The target is an effector-binding domain-containing protein from Actinomycetes, with the sequence: MTDGALRLEPLPALRLAQLSGEVDETHEIPAMVDDLLGALNTRLTAAGVPLDGRVVRTYYGRPDGSKIDVAVGTLLDPGAQPVAGLELAELPGEDRAAVVAYQGPVEDVEGAWNALDVALAERGLEARGPYRQVHLEDEEGRRVVELQCPVREAGSACP

The starting design is a 65-residue minibinder: MSRDELLARRERTYARLAERRAEYRARIREAPSPEAKEELGEELFRELMRVFLRMEFADLVRRLR

Co-folded model of the target and the binder:
């Protein structure tokens, strides 16, 4: 991984118009995302909101390990009104997050994740939820996907 | 790798994650405090997402090509 895919930086708070659901097992996530994305696009179209490709998927595991909460939404500009039929969500900003941007071959993506694990371990950090998967376009219209994972000091158990 | 082999590998990966979830849930039930339960839950979720997101990114790239 030599393309600058890994960064440690703060994350801004985000405003989203979204839909959400819950699953028990990770294998259920793809079908849930497909359903939520389809419904999201239908409601955005009905509301006259352009589909600009700025989709955010959010994953959060409940502390007791019982469910994974999954959300799919679109970014709202500051001051934009809520969208009828969609939830308004505000993801809090994060002081420190690991960000991996993807534009490369499959092997490069896996290598980037391995390098992220090593870099976090070397710094005494570990990823924590909620995880953000942000779909963007670069200036040339190409798809960019960012994984945004808040981080904290590793090995800390609450007293 | 053939399509059948790729699908089988994904299925084995998901089966492993389900086993990890079951193991962690048992540990969470046995944990002595709410804080210990939350730490285990966060540890589980980190493992699930690490494996799941790697796998989904690889599939996304293949589909976009």
């Amino acid at each position: 991984m030599t393309d600058g895919a890994l960064r440690l930086e703060p994350l801004p708070a985000l405003r989203l118009a979204q839909l959400s659901g819950e699953v028990d097992e990770t294998h259920e996530i793809p079908a849930m995302v497909d359903d939520l994305l389809g419904a999201l696009n239908t409601r955005l179209t009905a509301a006259g909101v352009p589909l600009d490709g700025r989709v955010v998927r959010t994953y959060y595991g409940r502390p007791d390990g019982s469910k994974i909460d999954v959300a799919v939404g679109t970014l709202l500009d500051p001051g934009a009104q809520p969208v009828a039929g969609l939830e308004l969500a505000e993801l809090p900003g994060e002081d420190r997050a690991a960000v991996v941007a993807y534009q490369g071959p499959v092997e490069d993506v896996e290598g980037a994740w391995n390098a992220l694990d090593v870099a976090l371990a070397e710094r005494g950090l570990e990823a924590r939820g909620p995880y953000r998967q942000v779909h963007l376009e670069d200036e040339e219209g190409r798809r960019v996907v960012e994984l945004q994972c808040p981080v904290r000091e590793a090995g800390s158990a609450c007293p | 790798m053939s399509r059948d082999e790729l699908l089988a590998r994904r299925e084995r990966t998901y089966a492993r994650l389900a086993e990890r979830r079951a193991e962690y849930r048992a540990r969470i039930r046995e944990a002595p405090s709410p804080e210990a339960k939350e730490e285990l839950g966060e540890e589980l979720f980190r493992e699930l997402m690490r494996v799941f997101l790697r796998m989904e990114f690889a599939d996304l790239v293949r589909r976009l090509r």

Every structure and every judgement of binding here comes from computation, not experiment.

With E42→Q + R46→K + R54→K + R62→V, predicted binding is greatly reduced. Both lysines, in the binder's second helix, conserve charge but do less: K46 keeps the salt bridge to target E126 without the hydrogen bond to the A127 backbone, and K54 stays against target W113 without pairing with D117. Binder Q42 only grazes target R128, and V62 leaves target V106. The starting design remains the parent sequence.

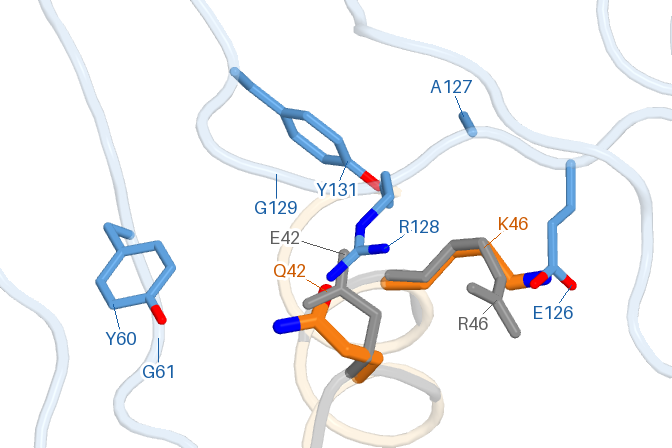
R46→K and E42→Q near target E126, A127 and R128, with old side chains gray, new ones orange and target residues blue. Only one of the repeated predictions is pictured each time, with dashes for its possible hydrogen bonds; the text counts only contacts that most of the models share.

The predicted effect of E38→D + E39→D + E42→L is strongly negative. The shorter binder D38 scarcely reaches target P63, while L42 still rests on target R128, though without a complementary charge. D39 withdraws from the like-charged target E126, but any relief is apparently outweighed.

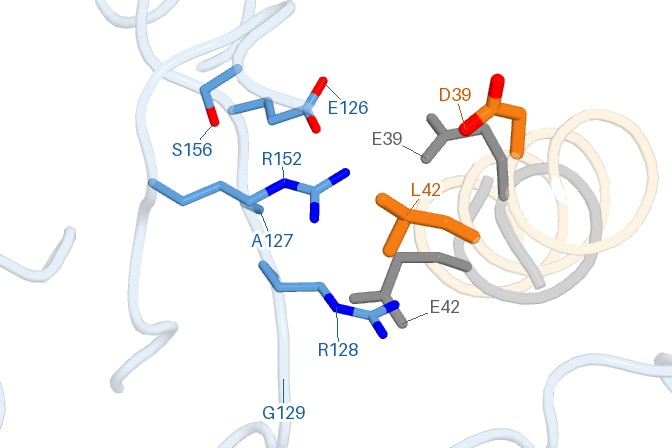
E42→L and E39→D beside target E126, R128 and R152.

By the model, F45→W + M49→T + F57→I is far less likely to bind. In the parent sequence, F45 and M49 cover target Y59 and Y131, and F57 lies on target V145 and L147. The variant cannot be placed reliably, so disruption of this hydrophobic fit is only an inference.

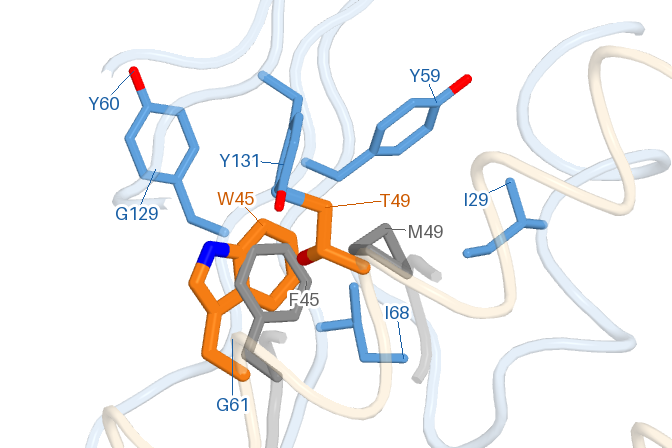
F45→W and M49→T with target Y59, Y60, I68 and Y131.

Y14→D + R25→S + G41→K + M49→H sharply reduces predicted binding, and no dependable pose emerges. Binder Y14 originally lies against target T26 and H27, R25 against G65 and S66, and M49 against Y59 and Y131. Shorter or more polar replacements may forfeit that packing, while K41 adds bulk near target P63.

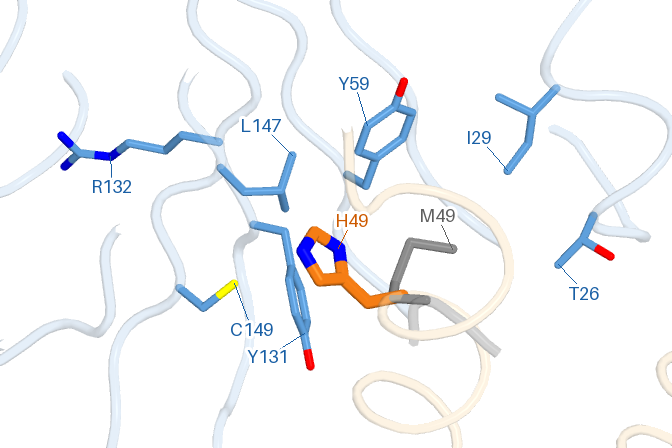
M49→H, with the variant laid onto the earlier pose, near target Y59, Y131 and L147.

For M49→I + F57→I + A58→R, the predicted effect is large and negative. Binder I49 retains target Y59 and Y131, I57 moves from target V145 and L147 to Y102 and V109, and R58 meets target V106. Binder L17 loses target T26, but these exchanges do not clearly explain so large a decline.

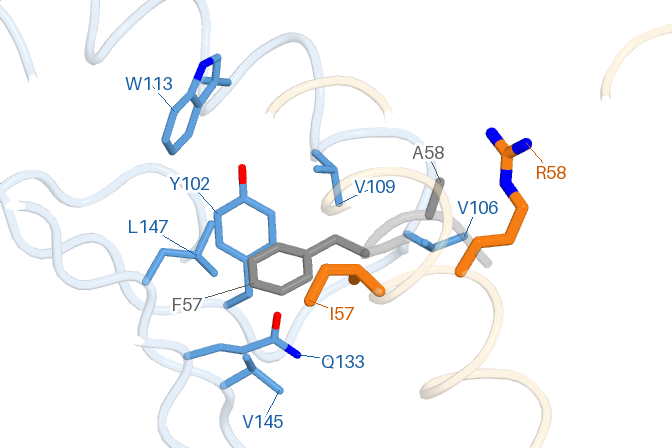
F57→I and A58→R among target Y102, V106, V109 and L147.

Predicted binding is improved by R21→K + L48→R + L53→F + F57→M. Where binder L48 simply touched target T26, R48 hydrogen-bonds to the backbone of target D24 and G65 and lies along I68. Arginine plausibly suits these loops because it can donate hydrogen bonds to exposed carbonyls. K21 preserves the salt bridge to target E25, and F53 sets an aromatic ring among target Y59, W113 and Y131. The pose shifts, with M57 on target G111 and N114, and binder E38 and E39 pairing with target R128. No mutation can be credited alone, and all four enter the parent sequence.

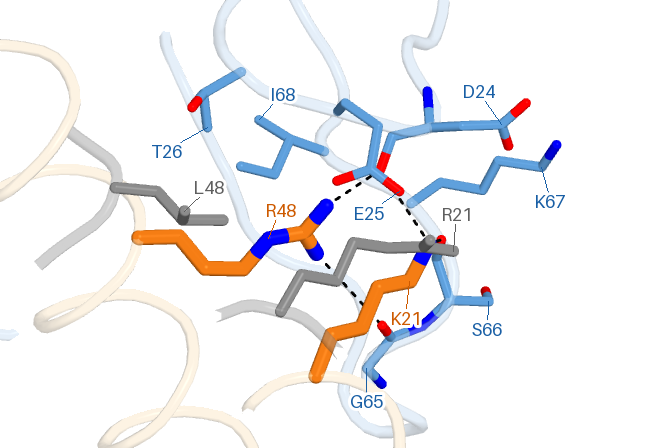
R21→K and L48→R beside target D24, E25, G65 and I68.

The variant R48→L + R54→M + M57→E + R62→L is modelled as less likely to bind than this new parent. L48 keeps target I68, but its side chain cannot hydrogen-bond to the loops, and L62 gives up a salt bridge to target D108. The pose moves again, and a hydrogen bond from E57 to target W113 does not appear to compensate.

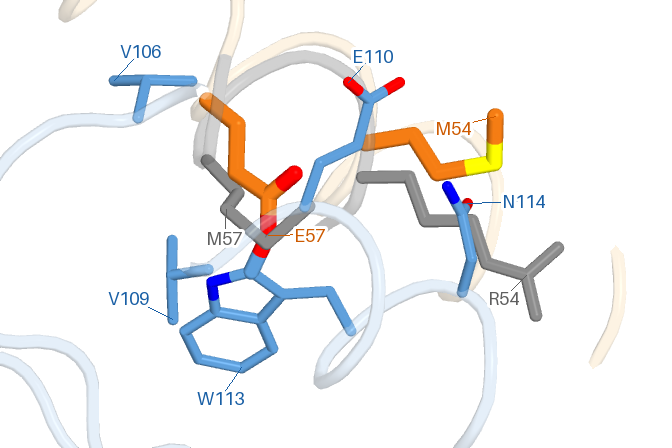
M57→E and R54→M near target V109, W113 and N114, with the old binder laid onto the new pose.

R9→K + R54→M + A58→M has a positive predicted effect. Previously underused positions now engage the target: K9, in the first helix, forms a salt bridge with target E110, M54 lies against target E110 and W113, and M58 covers target V106, V109 and E110. Flexible, nonpolar methionines probably adapt well to this partly hydrophobic helix, although M54 also appeared in the preceding, poorer variant and so guarantees nothing alone. All three mutations are carried into the parent sequence.

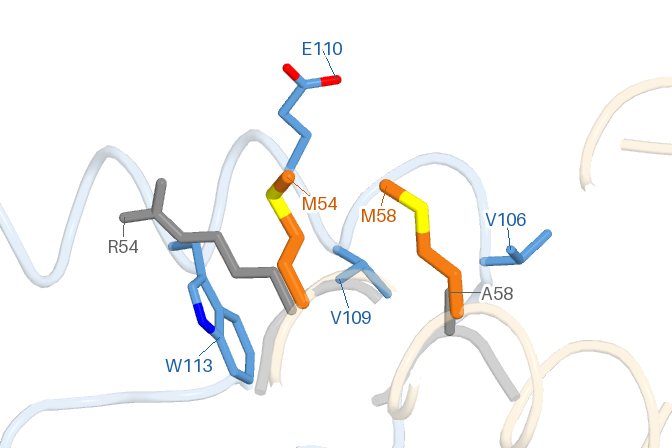
A58→M and R54→M with target V106, V109, E110 and W113, the old binder laid onto the new pose.

E38→R + L60→M + V61→A leaves predicted binding essentially unchanged. The binder loses the salt bridge from E38 to target R128, the contact of L60 with target V145, and those of V61 with target Y102 and V106. These interactions seem dispensable, and the parent sequence is retained.

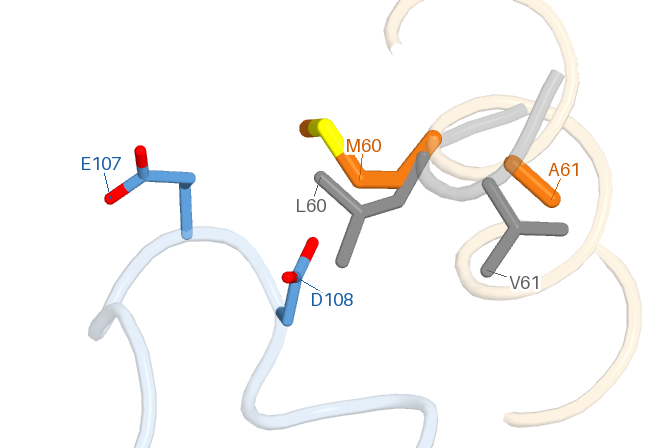
V61→A and L60→M with target E107 and D108, the old binder laid onto the new pose.

With M1→Y + E56→I + M58→W + R62→I, the model makes binding much less likely. Binder W58 and I62 fail to hold the patch around target V106, perhaps because a rigid tryptophan cannot settle where methionine does. Although I56 reaches target E110, binder K9 loses its salt bridge there, and the backbone hydrogen bond from binder position 1 to target E107 disappears.

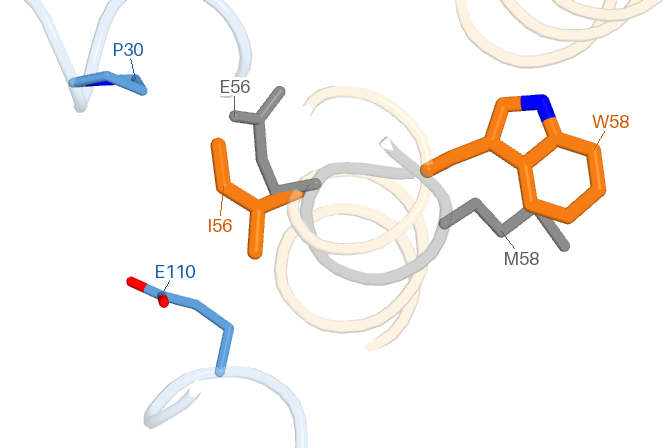
M58→W and E56→I with target P30 and E110, the old binder laid onto the new pose.

Predicted binding is reduced for L44→F + F52→L + M57→S. Binder L52 keeps target I29 and Y59 but no longer spans T26 and P30, and S57 keeps target V109 without Y102 or W113. Since F44 touches target G65 just as leucine does, the smaller side chains are plausible causes.

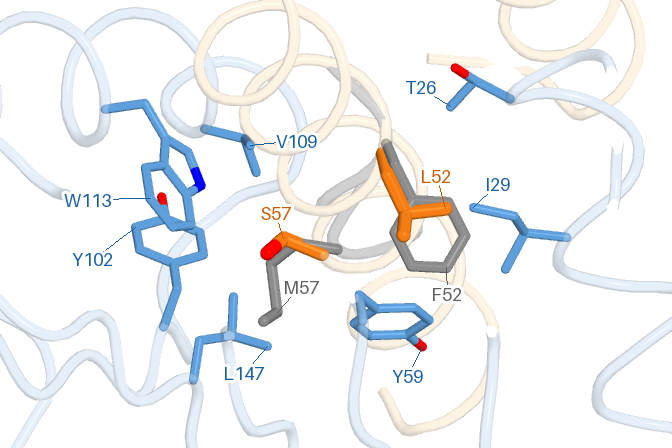
F52→L and M57→S among target I29, Y59, Y102, V109 and W113.

K21→P + E39→I + E56→F + R65→K has a strongly negative predicted effect. The complex is too uncertain for its contacts to be read. Proline probably distorts the first helix and cannot replace the bonds from K21 to target D24, E25 and S66, while isoleucine cannot reproduce the salt bridges from E39 to target R128 and R152.

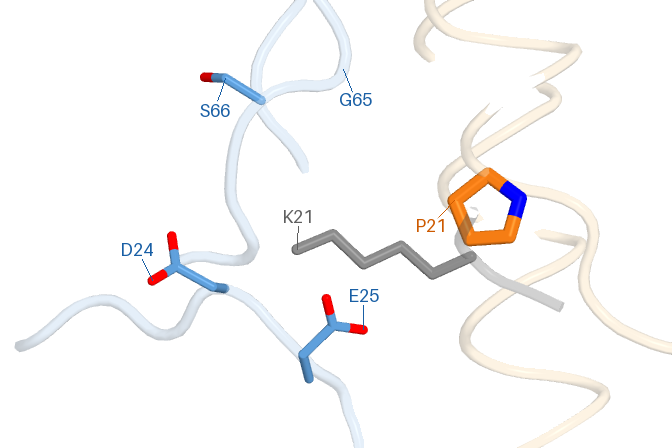
K21→P beside target D24, E25, G65 and S66.

A binder carrying Y14→N + K21→T + L44→F is less likely to bind, by the model. N14 releases target T26 and H27, and T21 releases target D24, E25 and S66, while F44 stays on target G65. Binder R25 switches from target D64 to E25. The first helix seems to need long side chains to reach these loops.

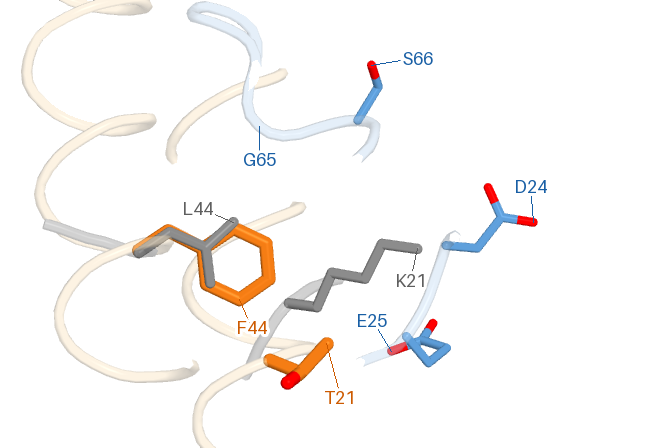
K21→T and L44→F near target D24, E25, G65 and S66.

E38→R + L44→M + R50→N + F53→L greatly reduces predicted binding. Binder N50 hydrogen-bonds to target W113 and D117 but lacks the charge for the D117 salt bridge, and L53 no longer reaches target Y59. M44 keeps target G65, and E38→R was tolerated earlier, so suspicion falls mainly on binder positions 50 and 53.

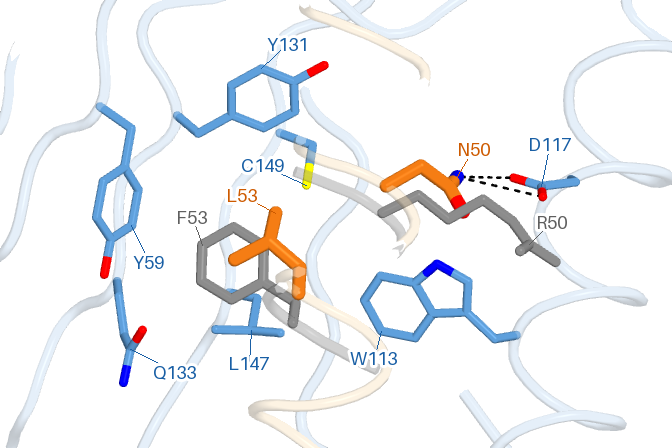
F53→L and R50→N with target Y59, W113, D117 and Y131.

The combination E38→Y + E42→L + R48→K + E56→A is far less likely to bind in the model. K48 still bonds to the target G65 backbone but loses D24 and T26, consistent with lysine lacking arginine's broad, branched set of donors. L42 loses the hydrogen bond to the target G129 backbone, and Y38 trades the salt bridge with target R128 for contact with P63.

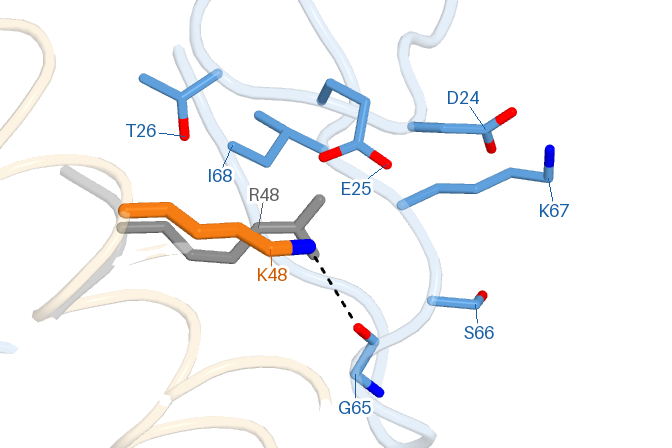
R48→K among target D24, T26, G65 and I68.

Predicted binding is about unchanged with R27→M + E38→R + R62→L. Binder position 27 has no stable target contact in either form, and L62 rests on target V106 as arginine does. Losing the salt bridge from E38 to target R128 again appears to cost little. These mutations are not carried forward.

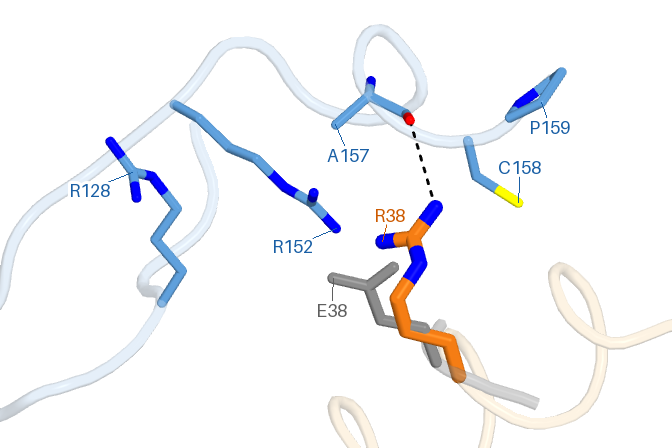
E38→R near target R128, C158 and P159.

For R48→L + M57→E + V61→A, the predicted effect is negative. L48 loses the hydrogen bonds to target D24, T26 and G65, and the charged E57 leaves target Y102, V109 and W113 for G111 and N114. The pose shifts, and binder K9 parts from target E110. Because V61→A was tolerated before, the other mutations are the likelier causes.

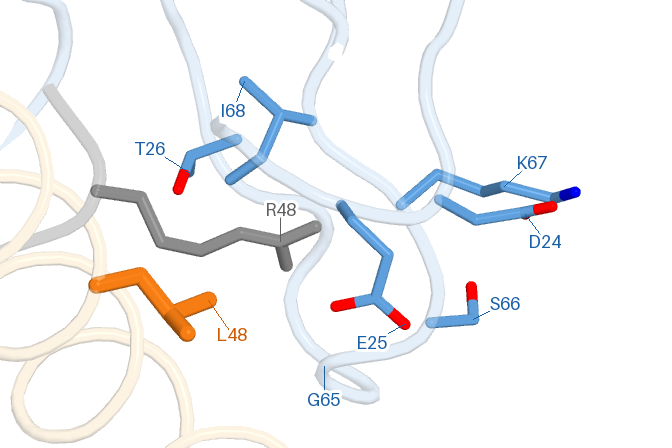
R48→L beside target D24, T26, G65 and I68.

The best design combines R9→K + R21→K + L48→R + L53→F + R54→M + F57→M + A58→M. Its predicted binding is greatly improved over the start, with a confidently modelled interface, and its sequence is: MSRDELLAKRERTYARLAERKAEYRARIREAPSPEAKEELGEELFRERMRVFFMMEMMDLVRRLR

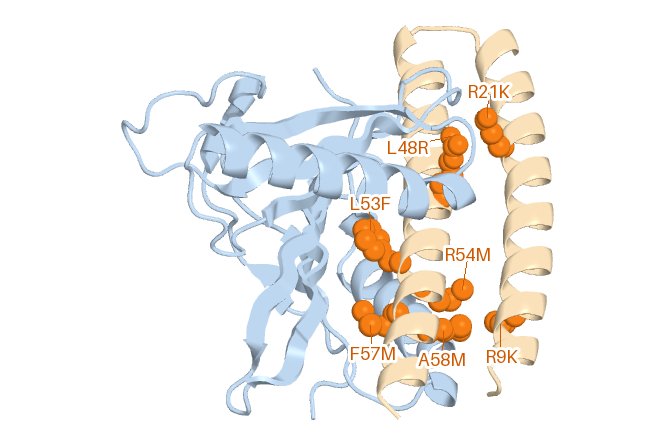
The final complex, with the target pale blue, the binder pale orange and side chains that differ from the start as orange spheres.

The predictions favor a binder whose second helix presents a broad hydrophobic face. F45, M49, F52 and F53 cover the surface around target Y59 and Y131, and flexible methionines at 54, 57 and 58 extend that face over target V106, V109 and W113. Around this core, they favor long polar side chains: R48 and K21 for the target loops containing D24 and G65, R50 for target D117, K9 for target E110, R46 for target E126, and E39 and E42 beside target R128. Binder Y14 adds aromatic packing on target T26 and H27.

Because mutations were always made in groups, these assignments remain inferences. Binder positions 27, 38, 60 and 61 appear tolerant, as does leucine at 62. The predictions disfavor shrinking F52 or F53, replacing M49 or R48, removing the acid at 42, shortening the loop-binding side chains at 14 and 21, and introducing glutamate at 57 or tryptophan at 58.